Biochemist: How does a binder cover exposed aromatic and aliphatic side chains while satisfying the glutamates and backbone groups beside them? That is the problem at this site on a YbjN domain-containing protein from Eubacteriales.

The target is: MQEDECRRLLEALLRDSGVPWEQSGVWTRFRFREGVMVWELACRCRRGEVLIYSRYPMAAREWAAALEACGEANGALTRGAMFLQGETPVFRIRADLGDPYSARERLAEALEYSAAVMARYWGAFQNACRG

The starting minibinder, of 67 residues, is: MSGKEYLRKLIRQARRSVSNSEDAEIAVRDLQYAIGRYFERGRISKEDLEELAAELKRFYKDFVLNR

Folding the sequences together gives this model.
Amino acid sequence: MQEDECRRLLEALLRDSGVPWEQSGVWTRFRFREGVMVWELACRCRRGEVLIYSRYPMAAREWAAALEACGEANGALTRGAMFLQGETPVFRIRADLGDPYSARERLAEALEYSAAVMARYWGAFQNACRG
Amino acid sequence: MSGKEYLRKLIRQARRSVSNSEDAEIAVRDLQYAIGRYFERGRISKEDLEELAAELKRFYKDFVLNR
Repeated sequence: MQEDECRRLLEALLRDSGVPWEQSGVWTRFRFREGVMVWELACRCRRGEVLIYSRYPMAAREWAAALEACGEANGALTRGAMFLQGETPVFRIRADLGDPYSARERLAEALEYSAAVMARYWGAFQNACRG
Repeated sequence: MSGKEYLRKLIRQARRSVSNSEDAEIAVRDLQYAIGRYFERGRISKEDLEELAAELKRFYKDFVLNR
């Protein structure tokens, strides 16, 4: 799938789910919610893939504590990576859209996986970003 | 060579080799992962983690935030 096809697929998923988005250059930005947990996502579409960045609404003033939490997550996760971008803890995962017949399902699954990860480690990053 | 000395060497090598903020961001992300893995495997102490994190944050500030 070409880049614009991947972007249109992402937009269709967001539209069908009632999630508004904003386009800023190559970045598609939107927010997810799990109960009281609200966070921002930024997606970049490329040929045959979508890169999904999920950002905690927290500031890691103490890098050591936040990196410890990242290491805990990365040691347990089978896909994606947790890291600091500046003071922001970020989870990055790639959706492989090489097969157009499964692309929608793969993109939806990657977004759901990212949401599950963000929720799972929410407490850990709340604690790390206050320390 | 200890795990701490090895990781510090990697940070310093990356600092010398990057020439733009995009490459520095990638290097810092990879180094964060390496430091975290070494800590989770007990190859560096919590004190080592704190020192390496401070050095890595300084690298990030010098090439990503201050450019």

Structural biologist: All structures and binding effects here come from computation, not measurement. The binder's second and third helices lie against a target helix bearing Trp63, Ala64, Leu67 and Glu68, and a strand bearing Phe83 and Leu84. Every edit is made to the binder's working design, meaning the best so far.

Biochemist: Take p.Arg37Glu and p.Lys57Trp. Arg37 grazes target Asn74 and Gly75; Lys57 rests on target Trp63 and hydrogen-bonds to Arg61's backbone. Does binding get worse or better?

Structural biologist: Worse, most likely. Glu37 has no stable contact. Trp57 meets target Trp63, Gly86 and Glu87 but loses the hydrogen bond, and binder Ala53 and Tyr60 leave Trp63, suggesting that the bulky ring disturbs its neighbours.

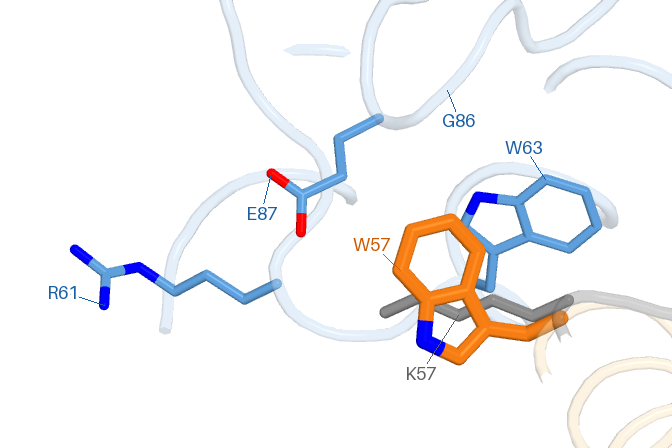
Binder p.Lys57Trp, old side chain gray and new orange, with target Arg61, Trp63, Gly86 and Glu87 in blue. Here and below, any dashes link polar atoms that lie close in one sampled model; the text follows the consensus of the predictions, so the two can differ.

Biochemist: Consider p.Phe39Trp, p.Glu40Asp and p.Tyr60Ser. Phe39 touches target Glu68, Glu40 skims target Gly71 and Glu72, and Tyr60 contacts target Trp63 and Gly86, hydrogen-bonding to the latter's backbone. Does association weaken or strengthen?

Structural biologist: It is predicted to weaken greatly. Trp39 and Asp40 change little, but Ser60 hardly reaches target Trp63, and binder positions 57 and 60 lose their backbone bonds. Serine is plausibly too short.

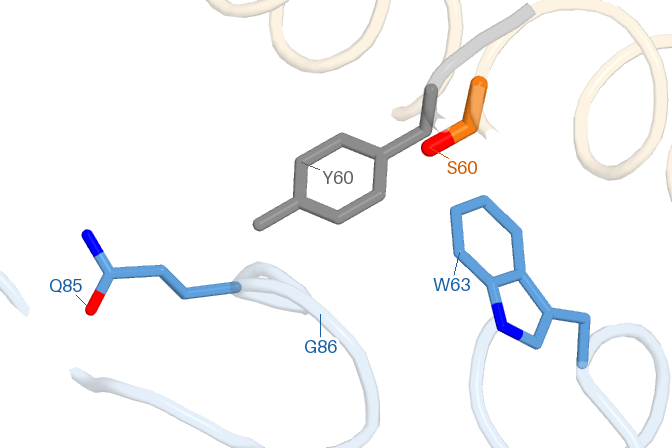
Binder p.Tyr60Ser with target Trp63, Gln85 and Gly86.

Biochemist: Binder Leu49 lies against target Glu68. Do p.Glu40Gln, p.Leu49Val and p.Lys57Arg compromise recognition?

Structural biologist: Yes, severely, in the prediction. No reliable binding arrangement emerges, so contacts cannot explain the loss.

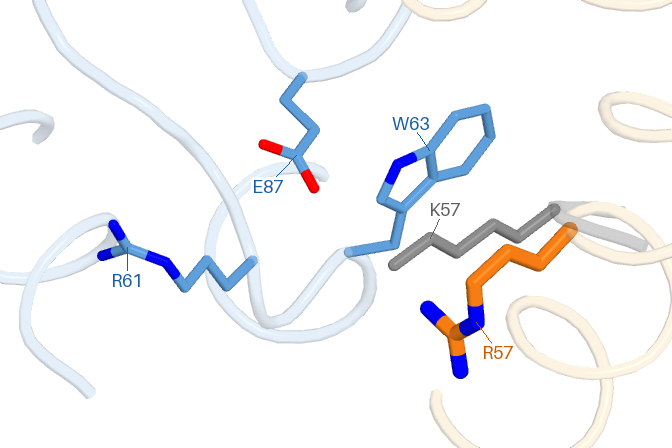
Binder p.Lys57Arg, overlaid on the earlier pose, with target Arg61, Trp63 and Glu87.

Biochemist: Binder Arg29 rests on target Phe83, near the target's similarly charged Arg92. With p.Arg29Val and p.Tyr60Thr, is affinity lost or gained?

Structural biologist: Predicted affinity falls sharply. Val29 keeps target Phe83, but Thr60 only brushes target Trp63. The binder shifts: its Val28 leaves Trp63, and its Lys57 trades the backbone bond for a salt bridge to target Glu87. Losing tyrosine may outweigh any relief from repulsion.

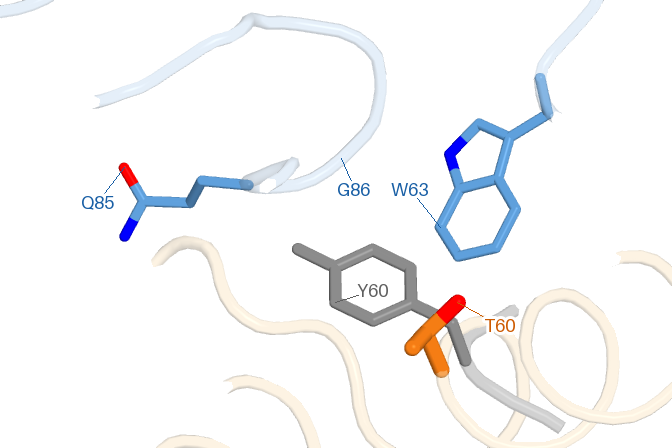
Binder p.Tyr60Thr with target Trp63, Gln85 and Gly86.

Biochemist: Take p.Glu25Tyr, p.Gln32Ile and p.Leu49His. Glu25 grazes target Gln85; Gln32 contacts target Leu67 and Leu84, hydrogen-bonding to the latter's backbone. Is binding worse or better?

Structural biologist: Much worse, most likely, with no dependable placement. Isoleucine's side chain cannot make glutamine's hydrogen bond, though that explanation is conjecture.

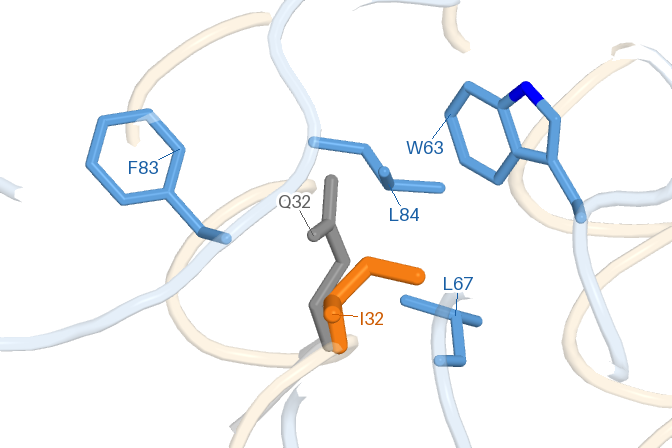
Binder p.Gln32Ile, overlaid on the earlier pose, with target Trp63, Leu67, Phe83 and Leu84.

Biochemist: Binder Tyr33 touches target Asn74, and binder Leu56 touches target Trp63. Do p.Tyr33Leu, p.Phe39Leu and p.Leu56Tyr weaken or strengthen association?

Structural biologist: They weaken the modelled association greatly. The binder sits differently, with Leu33 on target Gly75, Leu39 on target Ala64 and Glu68, and Tyr56 on target Trp63. The reshaped surface may no longer fit the original orientation.

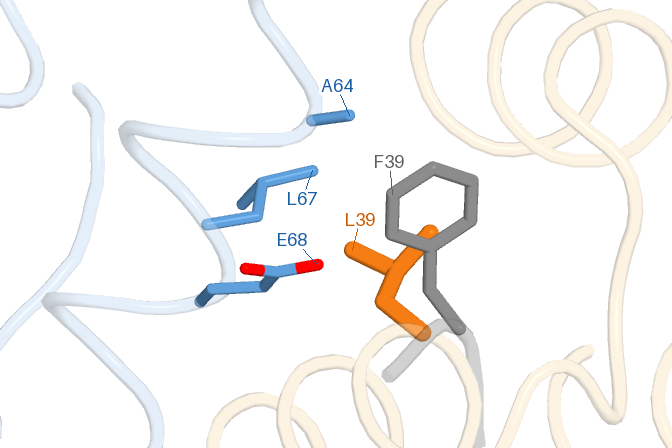
Binder p.Phe39Leu, the old binder overlaid on the new pose, with target Ala64, Leu67 and Glu68.

Biochemist: Binder Glu50 touches target Ala64, while binder Phe63 has no lasting contact. Do p.Glu50Lys, p.Lys57Arg and p.Phe63Ala compromise recognition?

Structural biologist: No, predicted recognition improves, and all three enter the working design. Lys50 keeps its contact, and Ala63 still has none. Arg57 keeps lysine's partners and adds a salt bridge to target Glu87, while binder Tyr33 moves onto target Ala81 and Phe83. A more positive helix may suit this acidic surface, but no edit is isolated.

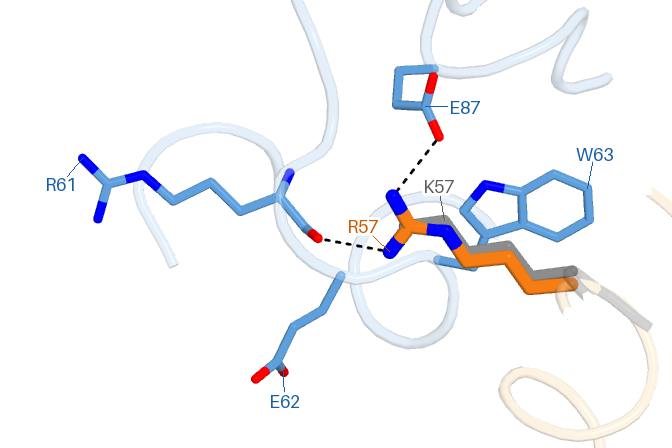
Binder p.Lys57Arg with target Arg61, Glu62, Trp63 and Glu87.

Biochemist: Consider p.Glu40Gln, p.Lys46Ala and p.Leu49Ile. Glu40 now touches target Gly71 and hydrogen-bonds to Glu72's backbone; Lys46 forms a salt bridge with target Glu68. Is affinity lost or gained?

Structural biologist: Lost, by prediction. Gln40 touches target Gly71 and Glu72 without the bond, Ile49 adds target Ala64, and Ala46 scarcely reaches target Glu68. The extra packing probably fails to repay the lost polar interactions.

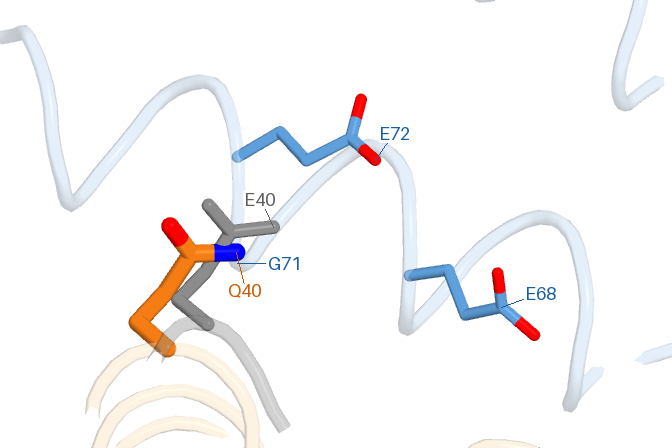
Binder p.Glu40Gln with target Glu68, Gly71 and Glu72.

Biochemist: With p.Arg29Phe and p.Phe39His, replacing residues on target Phe83 and Glu68 respectively, is binding worse or better?

Structural biologist: Much worse, most likely. Both replacements keep those partners, but binder Tyr33 retreats from target Ala81 and Phe83 to Asn74. Losing that hydrophobic cover may contribute.

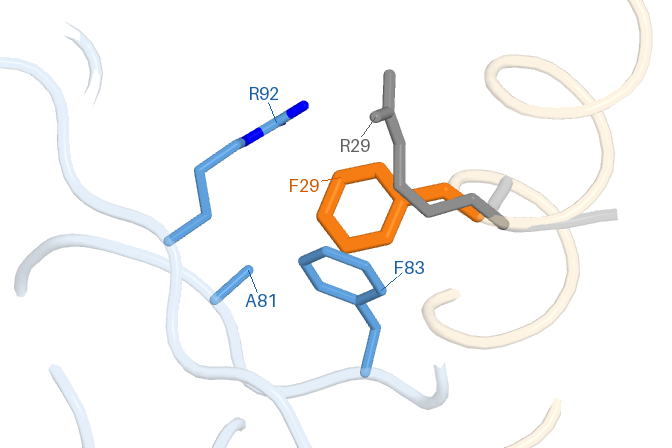
Binder p.Arg29Phe with target Ala81, Phe83 and Arg92.

Biochemist: The edits p.Phe39Ser, p.Lys46Arg and p.Leu49Ala all replace residues contacting target Glu68. Do they weaken or strengthen association?

Structural biologist: They weaken it markedly, as modelled. The binder shifts, none of the new residues holds a contact, and its Tyr33 leaves target Ala81 and Phe83. Shrinking two hydrophobic side chains together may remove support against the target helix.

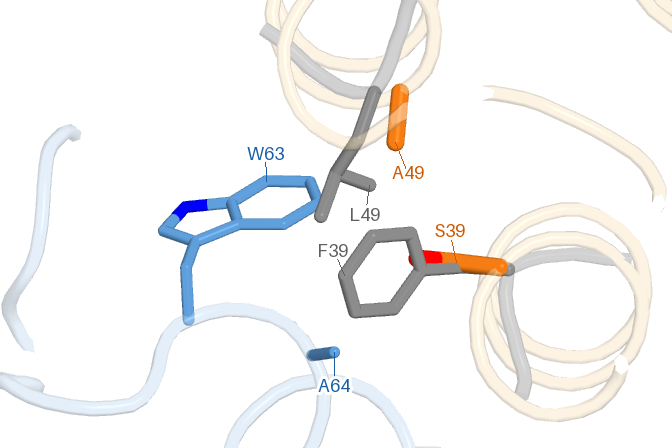
Binder p.Leu49Ala and p.Phe39Ser, the old binder overlaid on the new pose, with target Trp63 and Ala64.

Biochemist: Binder Ala53 nestles against target Trp63 and Ala64. Do p.Tyr33Leu, p.Leu49His and p.Ala53Met compromise recognition?

Structural biologist: Yes, predicted recognition suffers badly, and the placement is uncertain. Methionine might overfill alanine's space, but the other edits could equally be responsible.

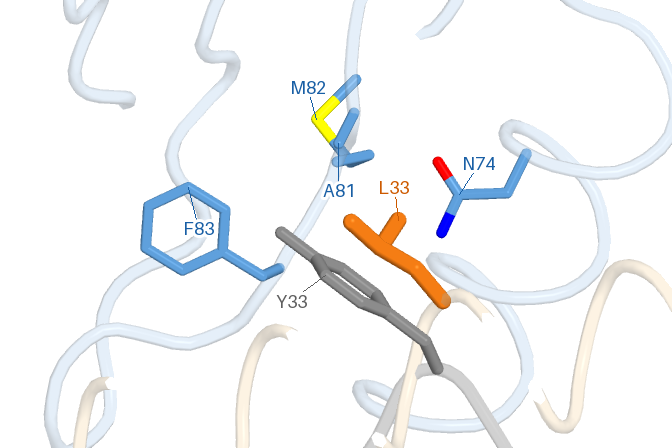
Binder p.Tyr33Leu with target Asn74, Ala81, Met82 and Phe83.

Biochemist: Take p.Glu40Gly, p.Lys50Glu and p.Ala53Glu, the latter two replacing residues on target Ala64. Does this design lose or gain affinity?

Structural biologist: It is expected to lose a great deal. There is no trustworthy arrangement to inspect. Added carboxylates might repel the acidic target, and glycine might loosen the binder's helix.

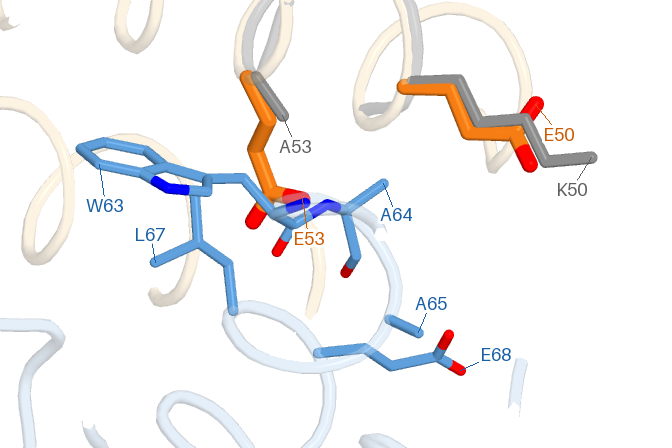
Binder p.Ala53Glu and p.Lys50Glu, overlaid on the earlier pose, with target Trp63, Ala64 and Glu68.

Biochemist: Consider p.Arg29Glu, p.Tyr33Phe and p.Arg57Lys. Arg29 and Tyr33 share target Phe83, and Arg57 pairs with target Glu87. Is binding worse or better?

Structural biologist: Much worse, most likely. Glu29 and Phe33 preserve the packing, and the like-charge pairing with target Arg92 disappears. However, Lys57 lacks the salt bridge and binder Tyr60 loses its bond to target Gly86, which may explain part of the drop.

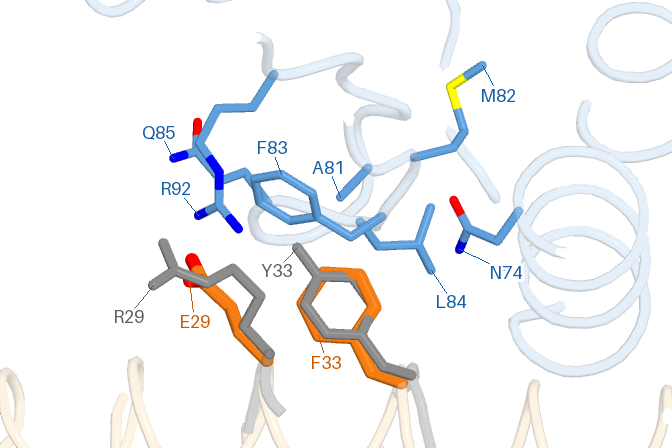
Binder p.Tyr33Phe and p.Arg29Glu with target Ala81, Phe83 and Arg92.

Biochemist: Binder Glu40 bonds to target Glu72's backbone, while binder Leu65 has no stable contact. Do p.Glu40Asn and p.Leu65Val weaken or strengthen association?

Structural biologist: They strengthen the predicted association, and both join the working design. Asn40 hydrogen-bonds to target Gly71's backbone; Val65 stays out of steady contact. A neutral amide may sit more comfortably near target Glu72, although an indirect effect of valine remains possible.

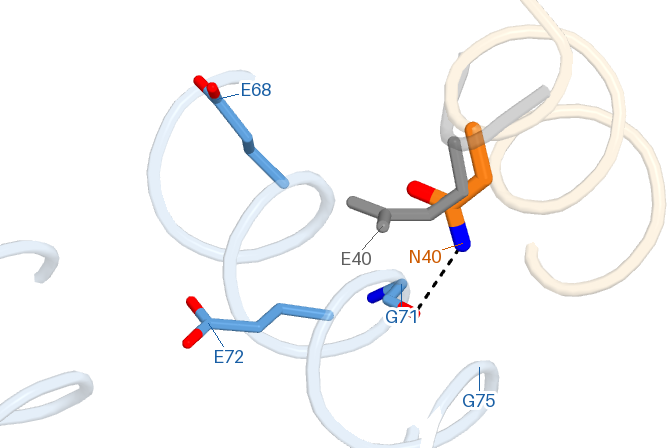
Binder p.Glu40Asn with target Glu68, Gly71, Glu72 and Gly75.

Biochemist: Take p.Phe39Ala, p.Asn40Val and p.Arg57Lys, replacing partners of target Glu68, Gly71 and Glu87 respectively. Is recognition compromised?

Structural biologist: No, modelled recognition improves, and the working design takes all three. Ala39 only grazes target Glu68, Val40 lies against target Gly71 and Glu72, and Lys57 here retains all of arginine's interactions. Binder Gln32 gains target Trp63, and binder Leu49 gains target Ala64. Less bulk may let the helices settle closer.

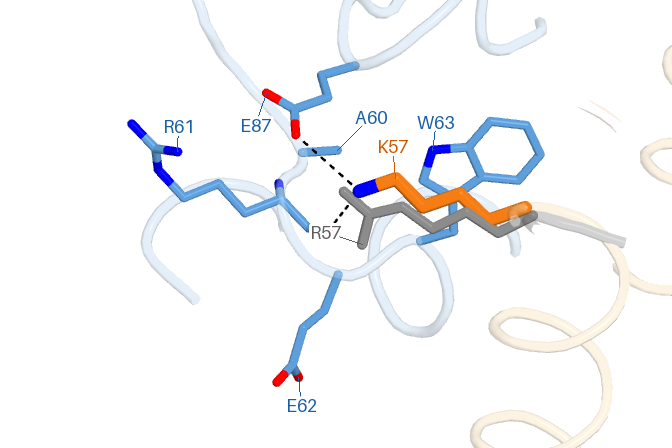
Binder p.Arg57Lys with target Arg61, Trp63 and Glu87.

Biochemist: Consider p.Tyr33Ser, p.Lys57Trp and p.Tyr60Gln. Tyr33 covers target Ala81 and Phe83, while Lys57 and Tyr60 lie on target Trp63. Is affinity lost or gained?

Structural biologist: Computed affinity drops steeply. Ser33 loses contact, Trp57 touches target Trp63 and Glu87, and Gln60 keeps only target Trp63. The salt bridge and backbone bonds from these positions vanish, probably compounding the lost aromatic packing.

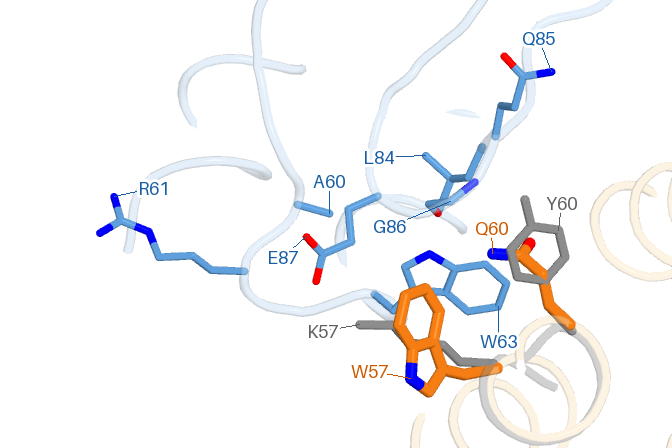
Binder p.Lys57Trp and p.Tyr60Gln with target Arg61, Trp63, Gly86 and Glu87.

Biochemist: Binder Ile35 skims target Leu67, and binder Tyr33 still covers the strand. Do p.Tyr33Ile and p.Ile35Arg weaken or strengthen association?

Structural biologist: They are predicted to weaken it greatly. Ile33 hardly reaches target Asn74 and Ala81. Arg35 touches target Leu67 and pairs with Glu68, but binder Lys46 loses that salt bridge and binder Val40 loses its packing. One bridge apparently just replaces another while surface coverage shrinks.

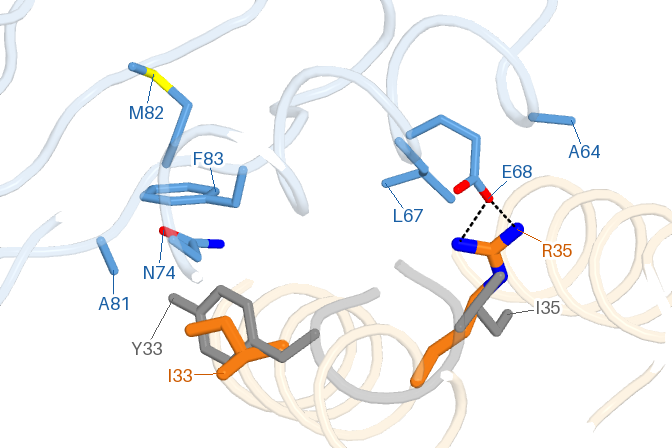
Binder p.Tyr33Ile and p.Ile35Arg with target Leu67, Glu68, Ala81 and Phe83.

Biochemist: Which design is best overall?

Structural biologist: The one carrying p.Phe39Ala, p.Glu40Val, p.Glu50Lys, p.Phe63Ala and p.Leu65Val relative to the start, with position 57 back at lysine. Its predicted binding is far better than the starting design's, and its interface is modelled with confidence.

Its sequence is: MSGKEYLRKLIRQARRSVSNSEDAEIAVRDLQYAIGRYAVRGRISKEDLKELAAELKRFYKDAVVNR

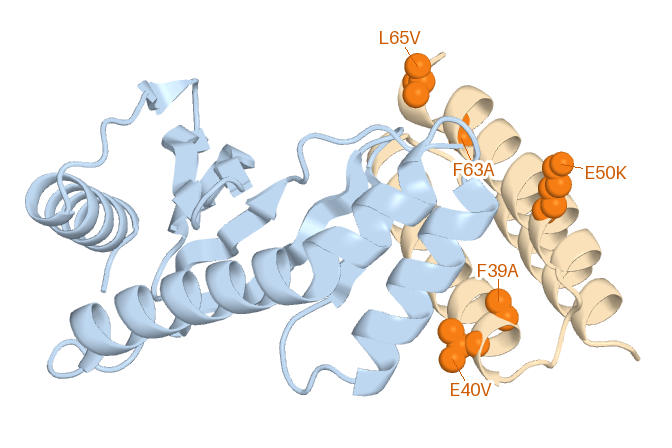
The whole final complex, target pale blue and binder pale orange, with side chains that differ from the start as orange spheres.

Biochemist: What does this target want from a binder?

Structural biologist: The predictions favor surrounding target Trp63 with binder Val28, Gln32, a small Ala53, Leu56, Lys57 and Tyr60. Side chains that both pack and hydrogen-bond seem especially suitable: Gln32, Lys57 and Tyr60 reach the backbones of target Leu84, Arg61 and Gly86 respectively. Binder Arg29 and Tyr33 cover target Phe83, and binder Leu49 lies on target Ala64 and Glu68.

They also favor positive partners for the glutamates: binder Lys46 for target Glu68, and lysine or arginine at binder position 57 for target Glu87. Binder position 40 suits neutral asparagine or valine, and position 39 can be small in the company of Val40.

They disfavor designs that replace binder Tyr33 or Tyr60, put tryptophan at 57, enlarge Ala53, or change Arg29 or Leu49. Since every edit comes with others, these preferences for individual positions remain inferences.